Interviewer: The target is the tRNA threonylcarbamoyladenosine biosynthesis protein TsaE from Clostridia.

Target sequence: MREIRTYSEKETEQLGKKIGKLAWPGMIILLRGDLGTGKTVLTRGIARGLGIDEPITSPTYTLLHQYIGRLPLYHFDIYRLTDPEEMYDLDYEEFFYGQGVSVVEWPERMEDLGPHEYLEIRIGKNLDHEGEERIIRIKPVGEEYKKFAKDLMDI

Starting minibinder: NELEEELERAQRYLEILLRNLAELIERYNRRGRKEEERLADEPDPDDRPDLAPRYRRFPEKRARAIESTKELIATTKETIAELKAEIKRLQ

Co-folded model of the target and the binder:
């Protein structure tokens, strides 16, 4: 696990941009963190790294929003998922195991339906008085994700 | 050298696709067993109509995901063969 600190939304978005530039077909990113910690800001960065200029908003009610860049971007927000089996109504396996990049907010709602290999990113606020500081923890799971995490930190 | 880098990327992608296919097949098998075990502890599904749709709900979605992954594997293998042939022609 690796830790990165950011001190503004711009810096968080720049981290996302690095991730998007290095992304590959079928990459799955699981975003954890409380409401308001910057998951959508990071997702916007990933979109920019993929060459997507559209506004990025979380699909809280539709559960999935798709964008087209260098690779397709599949932005899931499953906070409102009441039964993990609802993931099948979205045809989620065709997105996760297809040719795009999947970014999943609130991935704990999937329970045992989640992927076996992924990049986990946890965003937390630093609670000091002056901070827009975020503590971003990156945990690669799987061989390709471990290689990616090394490449990300070396840039 | 650009062709060699493209070949390496295609080969890595093939490895990812093969692992994805294995995961889909394993999940399909595990998921089916879980559903059968759950229903085996219940009365006849005809006596529990609320369970029958869930029992059959996902096989065609899984078959479609598996088929799509097999198609990607086949296409990627063709790309790898074409890249290898082109690299050989330039040597």
């Amino acid at each position: 696990m690796r830790e990165i600190r950011t001190y503004s939304e711009k810096e968080t978005e720049q981290l996302g941009k690095k991730i998007g530039k290095l992304a590959w077909p079928g990459m799955i990113i699981l975003l954890r963190g409380d409401l308001g910690t910057g998951k959508t800001v990071l997702t916007r960065g990933i979109a920019r790294g993929l060459g997507i200029d559209e506004p990025i908003t979380s699909p809280t009610y539709t559960l999935l929003h798709q964008y087209i860049g260098r690779l397709p971007l599949y932005h899931f927000d499953i906070y409102r998922l009441t039964d993990p089996e609802e993931m099948y109504d979205l045809d989620y396996e065709e997105f996760f195991y297809g040719q795009g990049v999947s970014v999943v907010e609130w991935p704990e709602r999937m329970e045992d339906l989640g992927p076996h290999e992924y990049l986990e990113i946890r965003i937390g606020k630093n609670l000091d008085h002056e901070g827009e500081e975020r503590i971003i923890r990156i945990k690669p799971v799987g061989e390709e994700y471990k290689k990616f995490a090394k490449d990300l930190m070396d840039i | 050298n650009e062709l060699e880098e493209e070949l390496e990327r295609a080969q890595r992608y093939l490895e990812i696709l093969l692992r994805n296919l294995a995961e889909l097949i394993e999940r399909y098998n595990r998921r089916g067993r879980k559903e059968e075990e759950r229903l085996a502890d219940e009365p006849d599904p005809d006596d529990r109509p609320d369970l029958a749709p869930r029992y059959r709900r996902f096989p065609e979605k899984r078959a479609r995901a598996i088929e799509s992954t097999k198609e990607l594997i086949a296409t990627t293998k063709e790309t790898i063969a074409e890249l290898k042939a082109e690299i050989k022609r330039l040597q």

Designer: All structures and outcomes here are computed predictions, with no measurement to confirm them.

Interviewer: The first step is N20T. Binder Asn20, in helix 1, rests against target Tyr97. Would the swap make the binder better?

Designer: Probably not; it looks far worse, and no reliable complex is predicted. Threonine branches close to the backbone, which may suit both the helix and the fit against Tyr97 poorly.

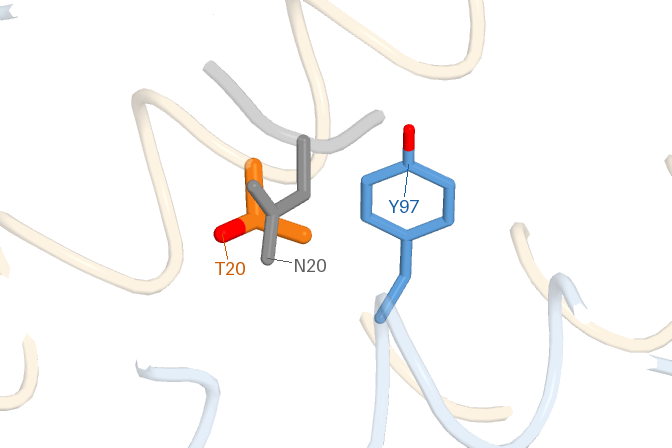
N20T beside Tyr97, with the old side chain gray, the new one orange and target residues blue. These views use one predicted model apiece and draw its polar contacts as dashes; a bond that most other predictions lack is treated as absent in the text.

Interviewer: Binder Arg30, in helix 1, just grazes target Asp112. Could R30Y boost binding?

Designer: No, predicted binding drops sharply, and the binder's placement becomes uncertain. So faint a contact hardly explains that, though losing a positive charge near an acidic surface may matter.

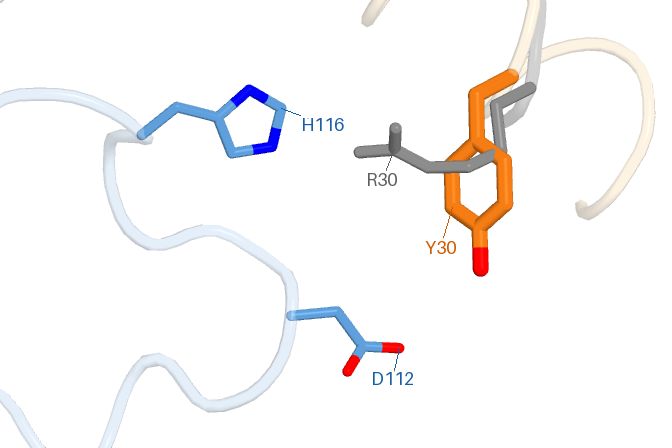
R30Y with target Asp112 and His116.

Interviewer: Back to binder Asn20, against target Tyr97. Briefly, N20L and binding?

Designer: It severely impairs predicted binding, leaving no convincing pose. With both threonine and leucine faring badly, I infer that the site favors asparagine's particular shape and polar amide.

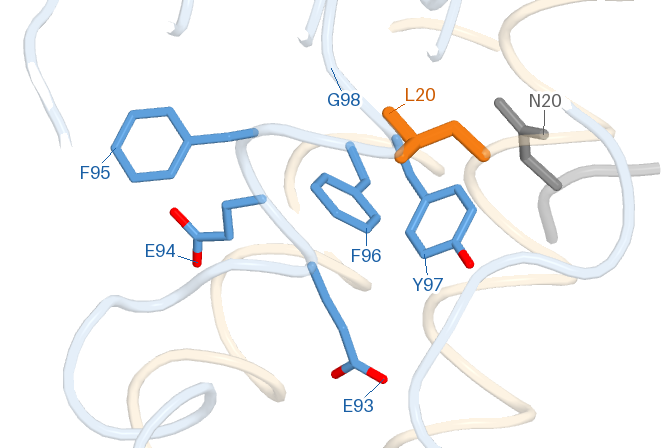
N20L laid onto the earlier design's pose, with target Glu93 through Gly98.

Interviewer: Binder Phe58, in helix 2, lies against target Glu85 and Tyr88. Rank F58D against the running best: which binds more strongly?

Designer: The running best, still the starting design, is predicted to be far stronger. The variant finds no dependable pose. Aspartate gives up the ring's broad surface and probably repels Glu85.

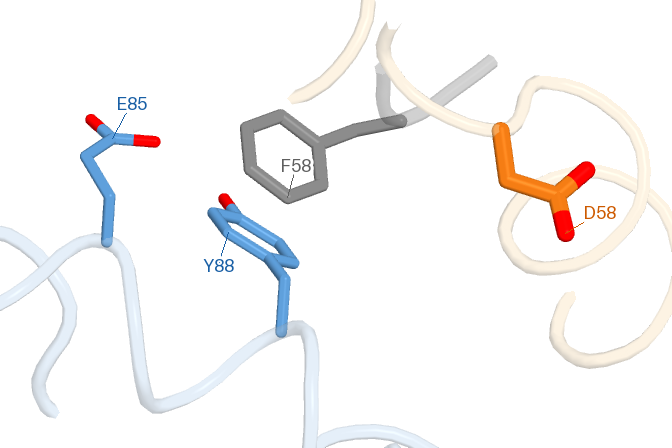
F58D laid onto the earlier design's pose, with target Glu85 and Tyr88.

Interviewer: F58Y replaces that same ring beside target Glu85 and Tyr88. Does it retain less affinity than the running best?

Designer: No, it is predicted to hold more, and it becomes the running best. Tyr58 keeps those contacts and also meets target Asp89, forming a hydrogen bond. It likely preserves the aromatic fit while offering the acid a hydroxyl donor.

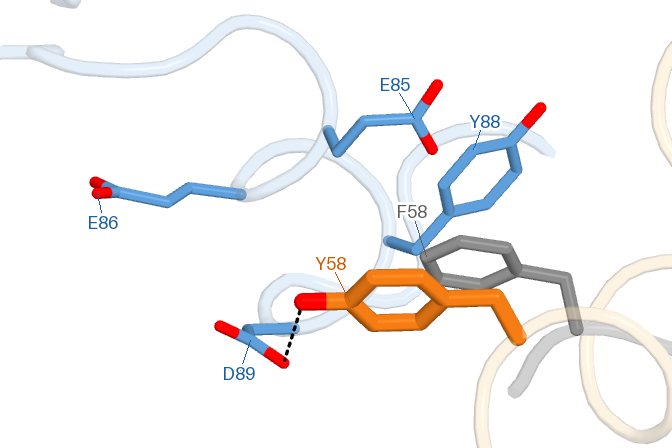
F58Y with target Glu85, Glu86, Tyr88 and Asp89.

Interviewer: Binder Arg19, in helix 1, leans on target Glu117 in a salt bridge. Would R19Q improve the binder?

Designer: Probably not; it looks much worse, with no trustworthy docking. Glutamine can hydrogen bond but is neutral, suggesting that this acidic loop residue needs a charged partner.

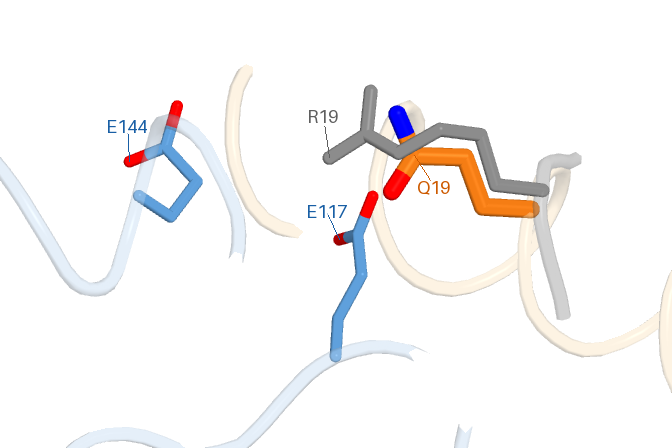
R19Q with target Glu117 and Glu144.

Interviewer: Binder Arg31, in helix 1, forms salt bridges with target Glu85 and Asp112 and touches Leu113. Could R31Q boost binding?

Designer: No, it is predicted to reduce binding, though less drastically than R19Q. Gln31 makes no lasting contact, and binder Tyr58 leaves target Asp89 to hydrogen bond with Glu85. Arginine's reach and charge appear useful for spanning these acids.

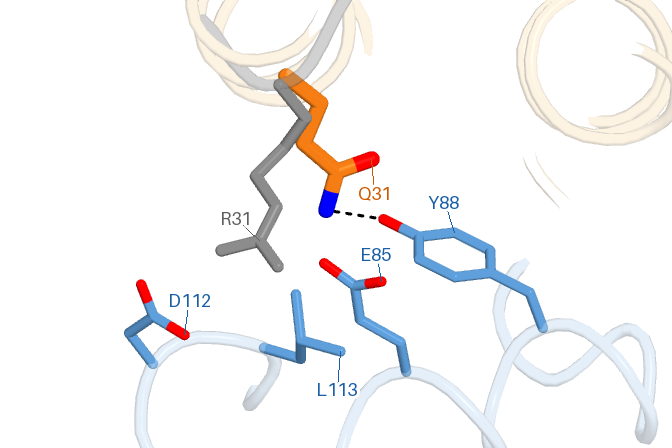
R31Q with target Glu85, Tyr88, Asp112 and Leu113.

Interviewer: In the running best, Arg64 of helix 2 only brushes target Asp91 and Glu94. Briefly, R64E and binding?

Designer: It badly impairs predicted binding, and the pose is no longer credible. Reversing the charge puts an acid near other acids, so repulsion is plausible even without close contact.

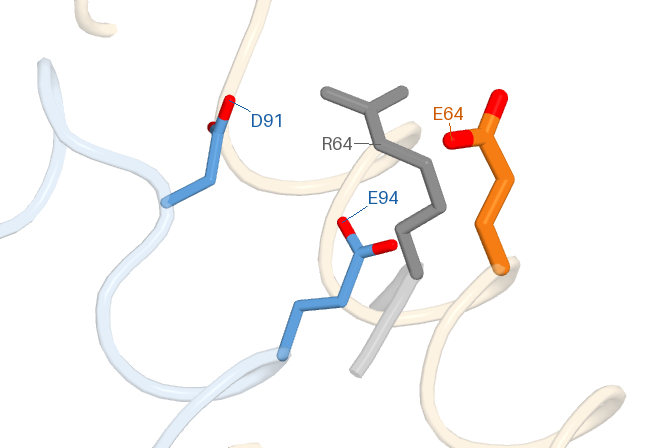
R64E with target Asp91 and Glu94.

Interviewer: Binder Arg62, in helix 2, rests on target Tyr88. How does R62A rank against the running best?

Designer: The running best is expected to bind far more strongly; the variant has no settled placement. Alanine probably leaves the ring uncovered, besides removing a positive charge near the target's acids.

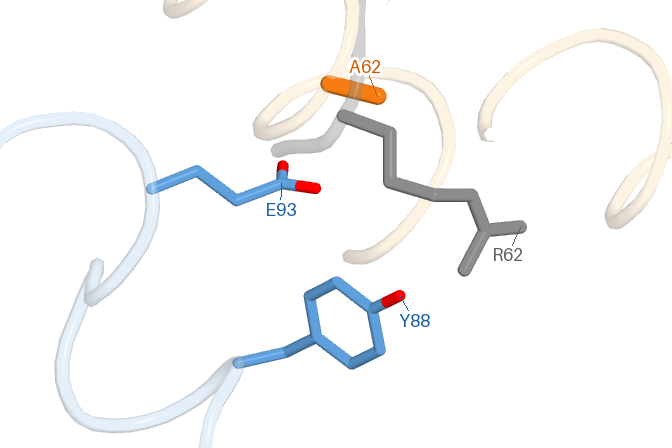
R62A with target Tyr88 and Glu93.

Interviewer: Binder Asn29, in helix 1, makes no persistent contact with the target. Does N29E retain less affinity than the running best?

Designer: Yes, far less in the prediction. Glu29 makes no lasting contact either, but binder Tyr58 loses target Asp89, and binder Arg62 comes off target Tyr88. Added negative charge may disfavor this acidic target, though nothing local explains those shifts.

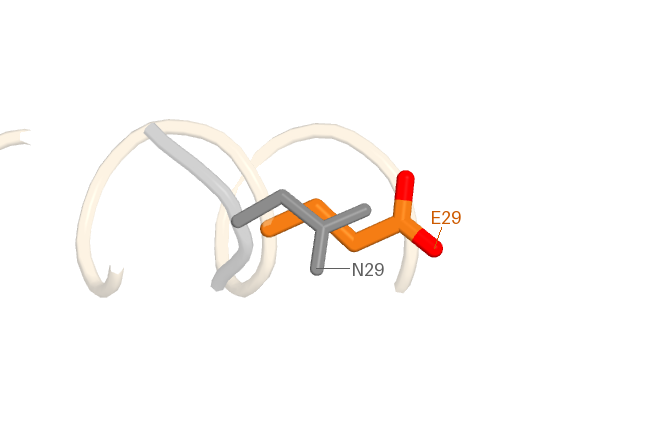
N29E, with no target residue near enough to draw.

Interviewer: Binder Pro59, in helix 2, also has no regular contact with the target. Would P59M make the binder better?

Designer: Probably, yes; it looks far better and becomes the running best, keeping F58Y. Met59 itself stays clear of the target. Binder Arg62 gains a salt bridge with target Glu85 and a hydrogen bond to Tyr88, while binder Arg31 loses its bridge to target Asp112. The benefit seems indirect: removing proline restores a backbone hydrogen bond donor and may let the helix position its neighbors better.

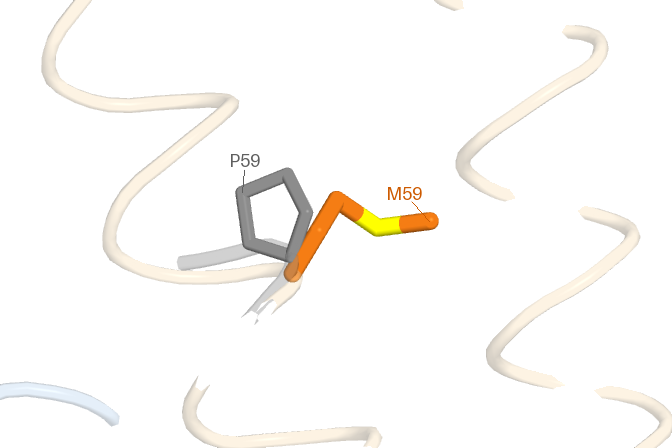
P59M, with no target residue close enough to show.

Interviewer: Binder Glu26, in helix 1, lightly touches target His116. Could E26L strengthen binding?

Designer: No, it is expected to weaken it greatly. Leu26 has no stable contact. Binder Glu23 loses its hydrogen bond to target Tyr97, and binder Tyr58 parts from target Asp89. Binder Arg62 and Arg64 gain salt bridges with target Glu93 and Glu94 respectively, which apparently don't compensate. Glu26 may help hold the interface in register, but its own contact doesn't explain the loss.

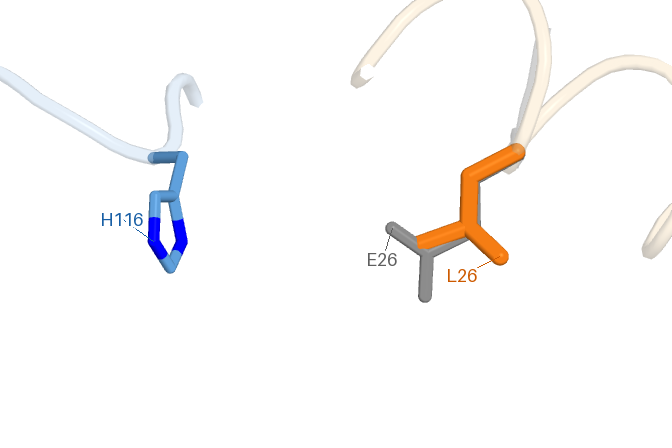
E26L with target His116.

Interviewer: Binder Arg12, in helix 1, forms a salt bridge with target Glu144 but sits near the like-charged Lys147. Briefly, R12Y and binding?

Designer: Predicted binding suffers heavily, and no clear pose emerges. The attraction to Glu144 probably outweighs any repulsion from Lys147, and tyrosine cannot supply it.

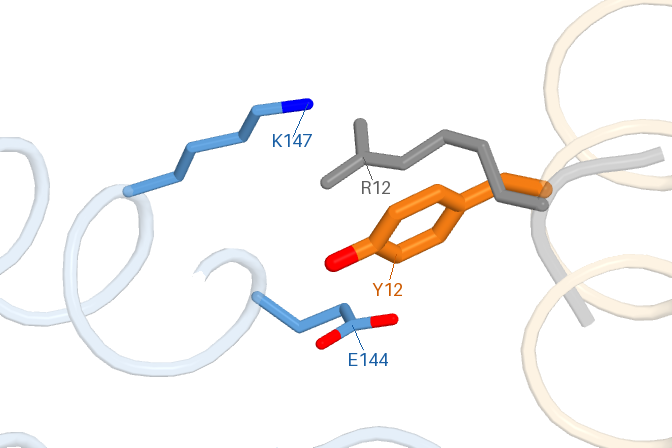
R12Y with target Glu144 and Lys147.

Interviewer: Binder Tyr13, in helix 1, sits against Pro25 in a target loop. Which binds more strongly, Y13H or the running best?

Designer: The running best, by a wide predicted margin; the variant can't be placed reliably. Aromatic faces pair well with proline, and histidine's smaller, more polar ring may cover it poorly.

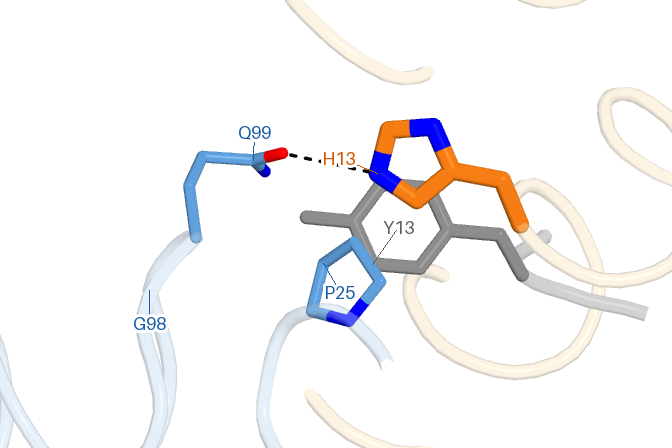
Y13H with target Pro25, Gly98 and Gln99.

Interviewer: Y13L replaces that same tyrosine on target Pro25. Does it retain less affinity?

Designer: Yes, much less is predicted, again without a dependable complex. Neither a small ring nor a plain hydrophobic side chain substitutes, suggesting that tyrosine's broad ring, and perhaps its hydroxyl, matters.

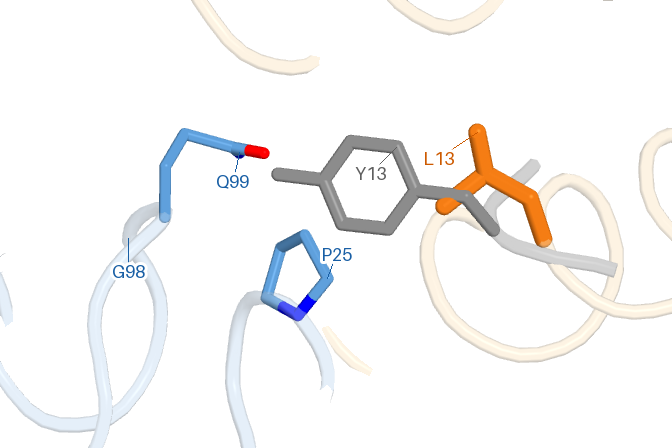
Y13L with target Pro25, Gly98 and Gln99.

Interviewer: Binder Leu24, in helix 1, nestles against target Glu93 and Tyr97. Would L24F be an improvement?

Designer: Probably not; it looks far worse, and the docking becomes doubtful. The larger, rigid ring may crowd a space that leucine already fills.

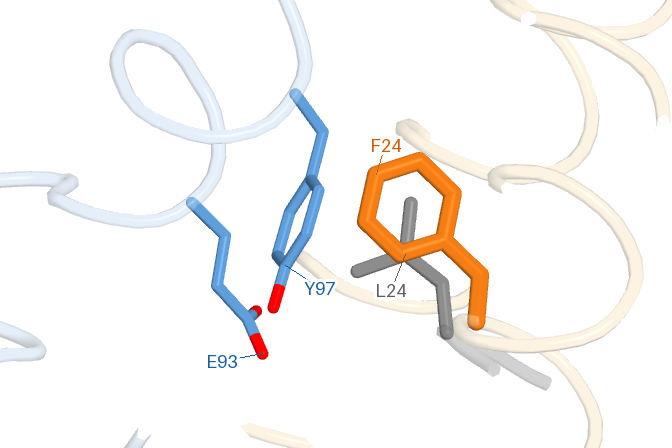
L24F with target Glu93 and Tyr97.

Interviewer: Binder Arg27, in helix 1, forms a salt bridge with target Glu93, hydrogen bonds to Tyr92 and the backbone of Leu113 and Gly114, and rests against Leu113. Could R27L boost binding?

Designer: No, predicted binding falls steeply, with no believable pose. Leucine has neither charge nor side-chain hydrogen bond donors, so that polar network is presumably lost.

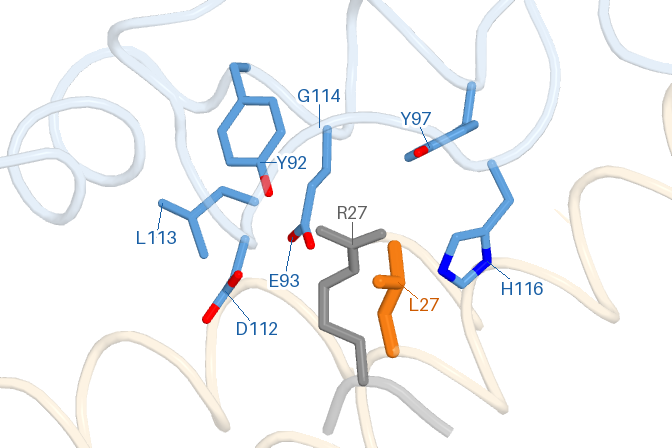
R27L with target Tyr92, Glu93, Leu113, Gly114 and nearby residues.

Interviewer: Which design comes out best overall?

Designer: F58Y+P59M, which is predicted to bind far better than the start, with a confidently modelled interface.

Final sequence: NELEEELERAQRYLEILLRNLAELIERYNRRGRKEEERLADEPDPDDRPDLAPRYRRYMEKRARAIESTKELIATTKETIAELKAEIKRLQ

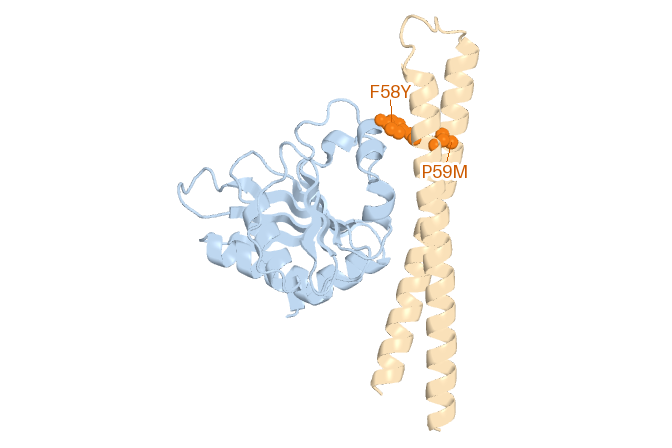
The final complex, with the target pale blue, the binder pale orange and the side chains that differ from the start as orange spheres.

Interviewer: What does this target want from a binder?

Designer: The predictions favor long, positive side chains facing its acids: binder Arg12 at target Glu144, Arg19 at Glu117, Arg27 at Glu93 and the nearby loop backbone, and Arg31 and Arg62 at Glu85. Arginine is also preferred at binder positions 30 and 64, despite their faint contacts.

Between the charges, they favor closely fitted shapes. Binder Asn20 and Leu24 sit against target Tyr97, where binder Glu23 adds a hydrogen bond, and binder Tyr13 covers target Pro25. Binder position 58 does best with tyrosine, its ring against target Tyr88 and its hydroxyl available to Asp89. Next door at 59, methionine is favored over proline, probably for the helix's sake.

They disfavor removing those arginines, adding acids at binder positions 29, 58 or 64, enlarging Leu24, shrinking Tyr13, and putting leucine in place of the polar residues at 20, 26 or 27. Little direct contact does not make a position safe to change.